Biochemist: The target is a DinB superfamily protein from Bacteroidota: MTTEQYASLFKRELSKVIDELNQYQNDSDIWLVRGEIKNSAGHLCQHLVGNLKTFIGRELGGLPYERNRDAEFNERRFERPDLILLLTDTESVVEESLRKLSPAQLAGPYPPVLALAEDQTVDFVLTHLLAHLNYHLGQINYHRRLIN

The starting minibinder is: GLSEDEERAERLRLLYQQFRQQQRQQRGEDEEEGEDDEGLSEEELYAVAKAFAKFVAQQYGYESPIELPQDEQESIQDVVRKFHKKR

Here is the predicted structure of the unmutated complex.
């Protein structure tokens, strides 16, 4: 895939996450847990922001970011309006970071902070991150359908 | 019940103890672990995380850590980092 194709798909999926958040009846509903569904939409959104700002924004885009992964899952840090602003900012961070990448950088090695195997390419890691984003979007969609 | 992230972390903590046991057996019984000392540097933590990821991949029947999902790779790094950072 080209950097333009990656940027388009990440934006599409993040916009869908924002659309899901806007469909909850009440701001507090994004934080509910029920039965075997223990990861709320709110926590998953905090996680997606942290994940993408770290592995695309910081590692590929050179944009400073201090991650607190535990807080993404263990705290209600940002209410729905602020989460939407953070997700929108994450769209911009991802787009800016990916526009900087050359075809040679895509085919080249990903920084060692995530590549737990030798020869993991930027292209392959972007595929992993896109799959991860889509996986959590699916969880958020079903959480909304069950809670609403 | 535990969240998916909590279940993953707990499974990986147990696997990390098995990994460390295996590492001690390979080095011999008389050698102490570095985690009994001061904390590890970031480079040392990354090296341990890479070795542990290889162990985890093998336990799952994968040929390489490259086959591990994104959240698994993140949790591996977290488990290693937290184990070696005492409060």
């Amino acid at each position: 895939m080209t950097t333009e194709q990656y940027a388009s798909l990440f934006k599409r999926e993040l916009s869908k996450v924002i659309d899901e958040l806007n469909q909850y009846q009440n701001d507090s509903d994004i934080w509910l847990v029920r039965g075997e569904i223990k990861n709320s939409a709110g926590h998953l959104c905090q996680h997606l922001v942290g994940n993408l700002k770290t592995f695309i924004g910081r590692e590929l885009g050179g944009l400073p970011y201090e991650r607190n992964r535990d807080a993404e899952f263990n705290e209600r840090r940002f209410e729905r309006p602020d989460l939407i602003l953070l997700l929108t900012d994450t769209e911009s961070v991802v787009e800016e970071s990916l526009r900087k990448l050359s075809p040679a950088q895509l085919a080249g090695p990903y920084p060692p902070v995530l590549a737990l195997a030798e020869d993991q390419t930027v292209d392959f890691v972007l595929t992993h991150l896109l799959a991860h984003l889509n996986y959590h979007l699916g969880q958020i969609n079903y959480h909304r359908r069950l809670i609403n | 019940g535990l969240s998916e992230d909590e279940e993953r972390a707990e499974r990986l903590r147990l696997l990390y103890q098995q990994f460390r046991q295996q590492q001690r057996q390979q080095r011999g019984e008389d050698e102490e672990e570095g985690e009994d000392d001061e904390g590890l540097s970031e480079e040392e933590l990354y090296a341990v995380a890479k070795a542990f990821a290889k162990f985890v991949a093998q336990q799952y029947g994968y040929e390489s850590p490259i086959e591990l999902p994104q959240d698994e790779q993140e949790s591996i790094q977290d488990v290693v980092r937290k184990f070696h950072k005492k409060r």

Structural biologist: Every structure and effect on binding here is a computational prediction, not a measurement.

Biochemist: What does K50P, in the binder's second helix, do?

Structural biologist: Predicted affinity is much lower. K50 rests against target L116, and with proline the binder has no reliable placement. Proline lacks a backbone hydrogen-bond donor, so it probably disrupts the helix.

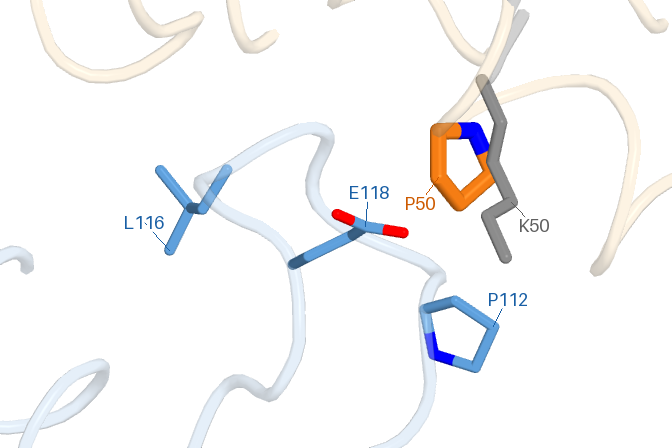
K50P near target P112, L116 and E118, with the old side chain gray, the new one orange and target residues blue. These views use one predicted model apiece and draw its polar contacts as dashes; the text counts only contacts that most of the models share.

Biochemist: And Q73H with S75T, in the third helix?

Structural biologist: The pair gives higher predicted affinity and becomes the template for further substitutions. H73 lies against target L116 as glutamine did, and T75, like serine, only grazes target R69. Elsewhere, binder E7 and K54 gain salt bridges to target K38 and E118, while binder E4 loses hydrogen bonds to target Y135 and Q139. The bridges may help, but neither substitution can be credited alone.

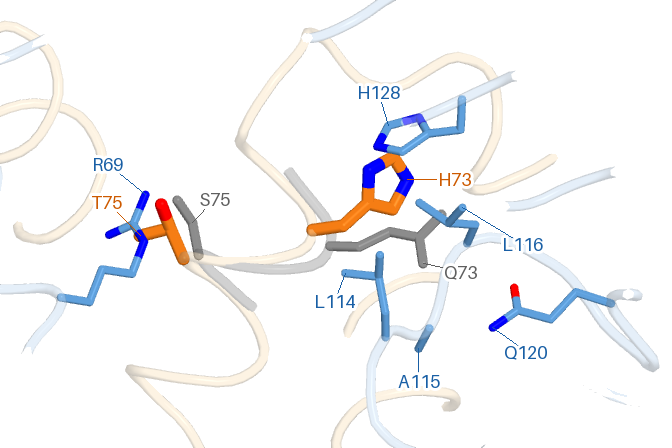
Q73H and S75T near target R69, L116 and H128.

Biochemist: What about R8L, in the first helix?

Structural biologist: Predicted affinity is far lower. R8 sits near target R69, so removing its like charge might seem helpful, yet no convincing complex emerges. The contacts don't explain this.

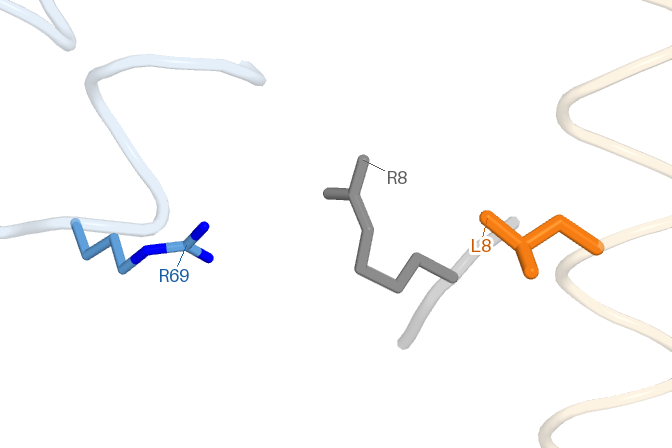
R8L overlaid on the template's pose, beside target R69.

Biochemist: Suppose K50Y comes with the loop substitutions S3Y, Q70R and D71T?

Structural biologist: That round has much lower predicted affinity, and the binding mode becomes uncertain. In the template, D71 hydrogen-bonds to target H47, H132 and H136, Q70 touches target H132 and Y135, and K50 pairs with target E118; S3 is peripheral. Threonine may fit the histidine cluster poorly, though any of the four could contribute.

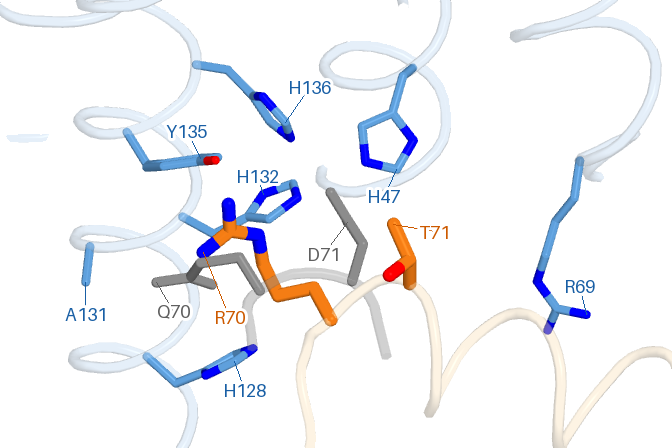
Q70R and D71T near target H47, H132, Y135 and H136.

Biochemist: How does E74Q fare, in the third helix?

Structural biologist: It leaves predicted affinity far lower, with no dependable pose. E74 forms salt bridges with target R67 and R69, hydrogen-bonds to target N51 and leans on target F55. Glutamine is similar in size but neutral, suggesting that the charge matters.

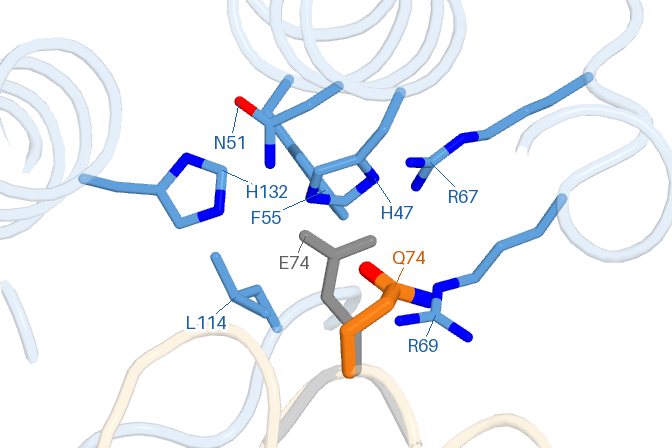
E74Q overlaid on the template's pose, near target N51, F55, R67 and R69.

Biochemist: And Q23M in the first helix, with Y62L in a loop?

Structural biologist: Predicted affinity is much lower, and the binder cannot be placed with confidence. Neither original residue consistently touches the target, so contacts offer no explanation; the binder's own fold might be affected.

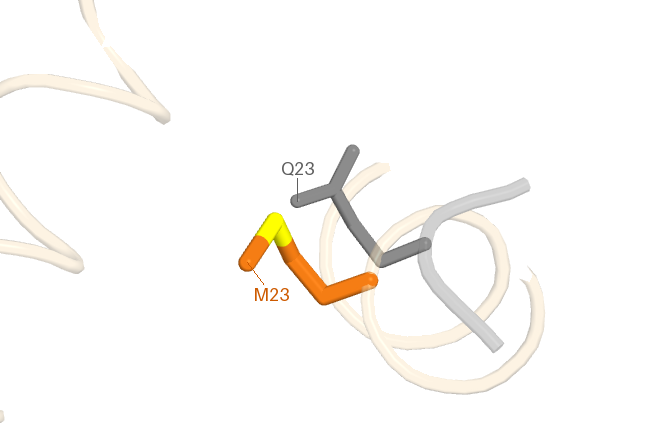
Q23M, with no target residue close enough to draw.

Biochemist: What about D5N in the first helix and K82E in the third?

Structural biologist: Together they give far lower predicted affinity. N5 still touches target F73 but trades the aspartate's salt bridge with target R69 for a hydrogen bond. Binder K82 pairs with target D70, whereas E82 has no stable partner. Either lost bridge could matter.

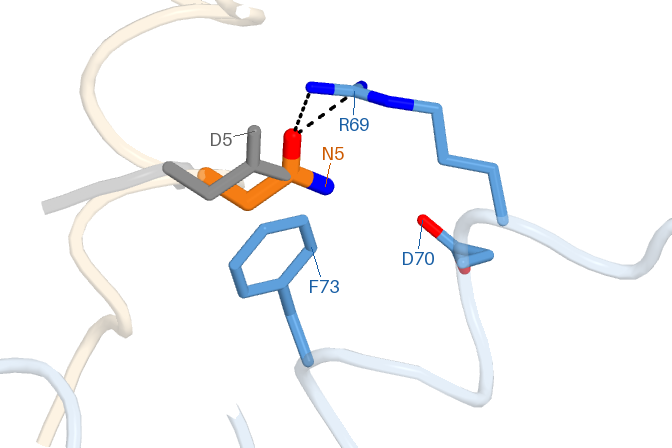
D5N near target R69, D70 and F73.

Biochemist: And D5N with Q77E, a third-helix substitution?

Structural biologist: Again predicted affinity is much lower, this time without a trustworthy pose. Q77 hydrogen-bonds to the backbone of target V113, L114 and A115. Glutamate cannot donate hydrogen bonds as that amide can, which may be the problem, though D5N is present too.

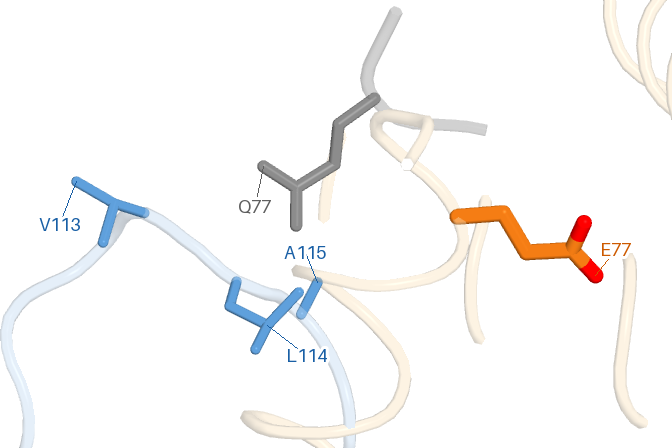
Q77E overlaid on the template's pose, beside target V113, L114 and A115.

Biochemist: What if D5N comes with E43A, from the second helix?

Structural biologist: Predicted affinity is about the same, so the template stays. N5 again swaps the bridge to target R69 for a hydrogen bond, and position 43 makes no lasting contact either way. D5N therefore looks tolerable, pointing to K82E and Q77E as the likelier causes in the previous two rounds.

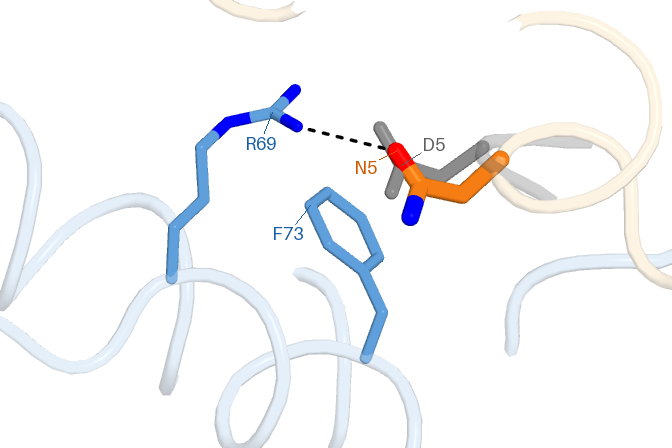
D5N beside target R69 and F73.

Biochemist: How about E4Q in the first helix, with I66D in a loop?

Structural biologist: The result is far lower predicted affinity and no clear binding mode. E4 only brushes target K38 and N39, while I66 sits against target F124. Putting a charge against that aromatic ring is plausibly costly, although the round doesn't isolate it.

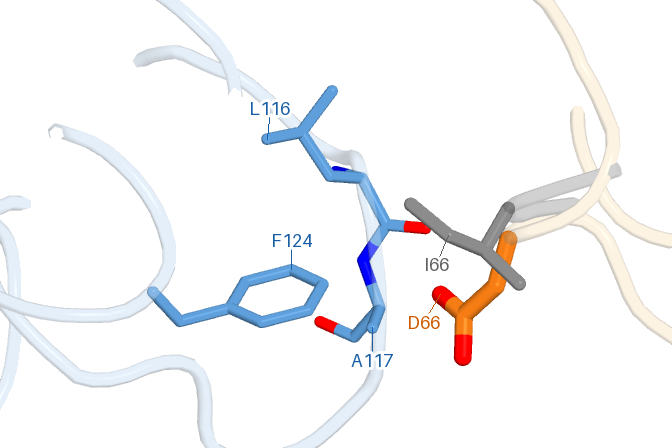
I66D overlaid on the template's pose, near target L116, A117 and F124.

Biochemist: What does Q70M do, in the same loop?

Structural biologist: Predicted affinity is higher, and M70 joins the template. Glutamine touches target H132 and Y135; methionine settles against target L114, L116, H128, L129 and H132. A flexible, nonpolar side chain seems to suit this leucine-rich patch.

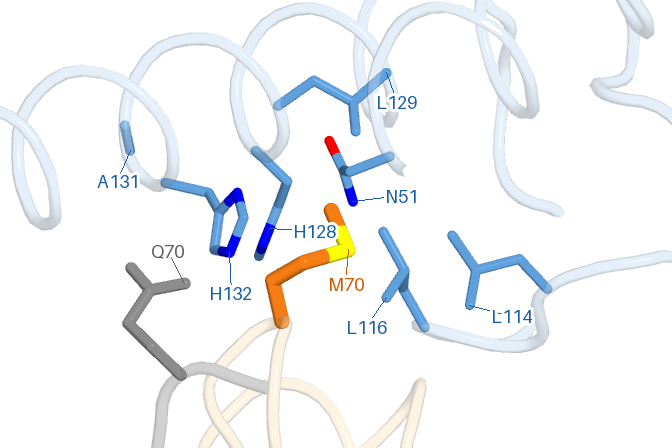
Q70M among target L114, L116, H128, L129 and H132.

Biochemist: And K50F with E74L?

Structural biologist: They make predicted affinity much lower, leaving the complex poorly defined. Nonpolar residues cannot keep the bridges from K50 to target E118 or from E74 to target R67 and R69. Given E74Q, losing that glutamate may be enough.

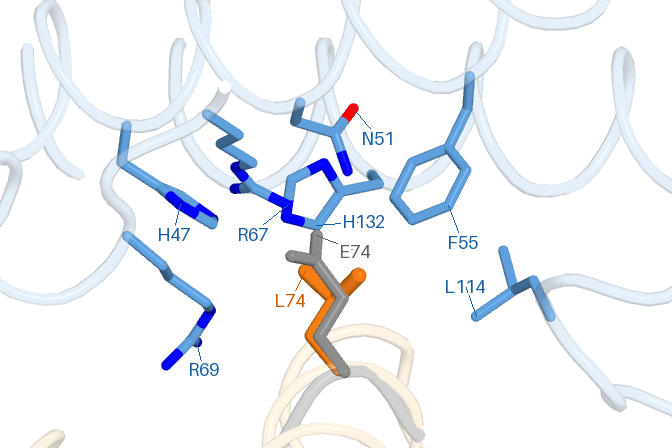
E74L overlaid on the template's pose, near target N51, F55, R67 and R69.

Biochemist: What happens with R8D, K50N, I66F and M70T together?

Structural biologist: Predicted affinity is lower. D8 loses the arginine's proximity to target R69, and N50 keeps target A115 but loses the E118 bridge. F66 stays on target F124 and adds packing and a backbone hydrogen bond with target L116. T70 touches only target Y135, giving up methionine's patch. The losses apparently outweigh the gains, but their shares are unclear.

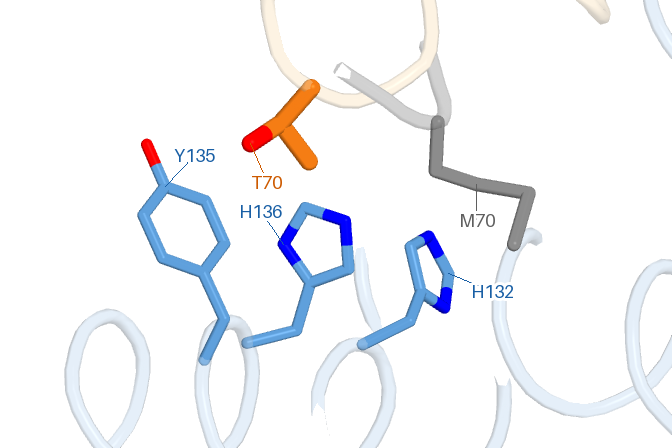
M70T near target H132, Y135 and H136, with the old binder overlaid on the new pose.

Biochemist: And K50N with E7Q, a first-helix substitution?

Structural biologist: This pair also has lower predicted affinity. The bridges from E7 to target K38 and from K50 to target E118 both vanish, leaving glancing contacts. Neutral amides seem a poor replacement at one or both sites.

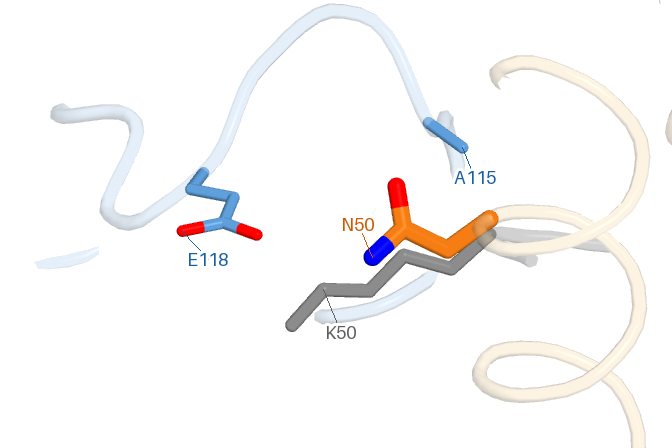
K50N beside target A115 and E118.

Biochemist: What about E4D with M70H?

Structural biologist: Predicted affinity comes out lower. E4 hydrogen-bonds to target N39, while D4 does so through its backbone. H70 touches target H132 and Y135, as glutamine did, and misses the leucines. That fits a preference for methionine, though E4D may contribute.

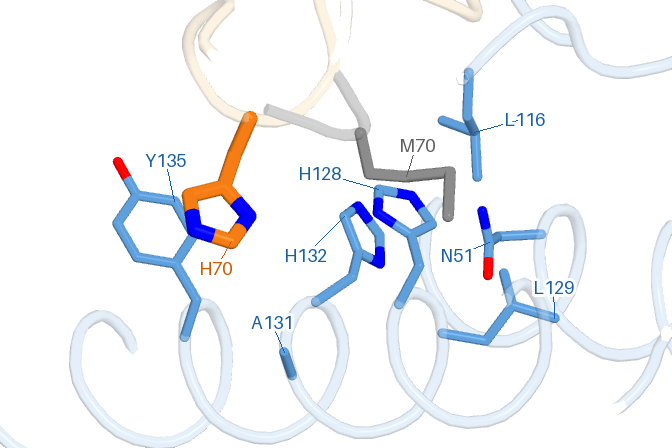
M70H near target L116, L129, H132 and Y135.

Biochemist: And G1Q and S3N in the opening loop, with the helical substitutions Q17A and E43A?

Structural biologist: Predicted affinity is higher, and all four enter the template. S3 only skims target K38 and N39, whereas N3 hydrogen-bonds to target N74 and the backbone of target F73. The other positions have no consistent target contact before or after, so S3N is the likeliest contributor, though it isn't isolated.

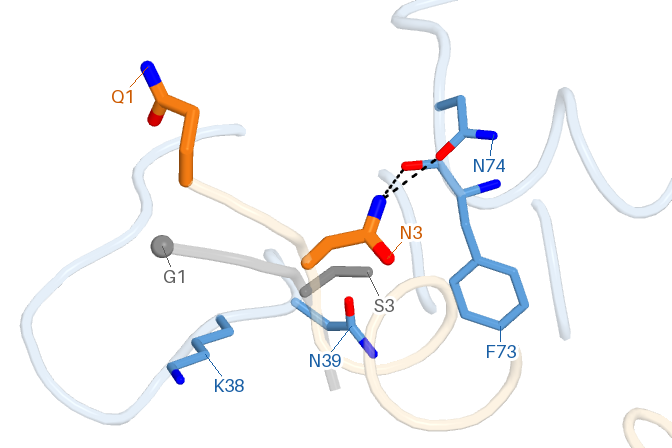
S3N and G1Q, with target K38, N39, F73 and N74.

Biochemist: Which design is best overall?

Structural biologist: The one carrying G1Q, S3N, Q17A, E43A, Q70M, Q73H and S75T, with a confidently modelled interface and much higher predicted affinity than the start: QLNEDEERAERLRLLYAQFRQQQRQQRGEDEEEGEDDEGLSEAELYAVAKAFAKFVAQQYGYESPIELPMDEHETIQDVVRKFHKKR

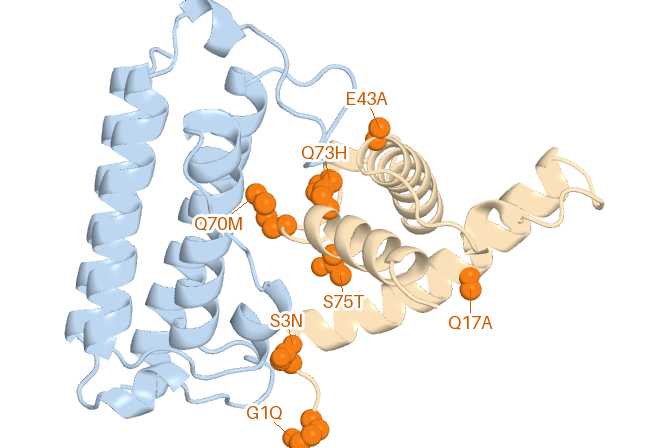
The whole final complex, with the target pale blue, the binder pale orange and side chains that differ from the start as orange spheres.

Biochemist: So what does this target want from a binder?

Structural biologist: The predictions most clearly favor glutamate at binder position 74, facing target R67 and R69, and methionine at 70. That methionine lies against target A131, H132 and Y135 in the final model, so its leucine contacts may not be the whole explanation.

With less certainty, because these positions change in groups, they favor D71 at the target's histidine cluster, a hydrophobic residue at 66 against target F124, and amides at 77 and 3 for hydrogen bonds to the target's backbone. They also favor keeping binder E7, K50 and K82 opposite target K38, E118 and D70, respectively.

They argue against neutralizing E74, removing or reversing those paired charges, placing acids at 66 or 77, and putting proline at 50 or leucine at 8. Even positions away from the interface cannot be assumed free to change.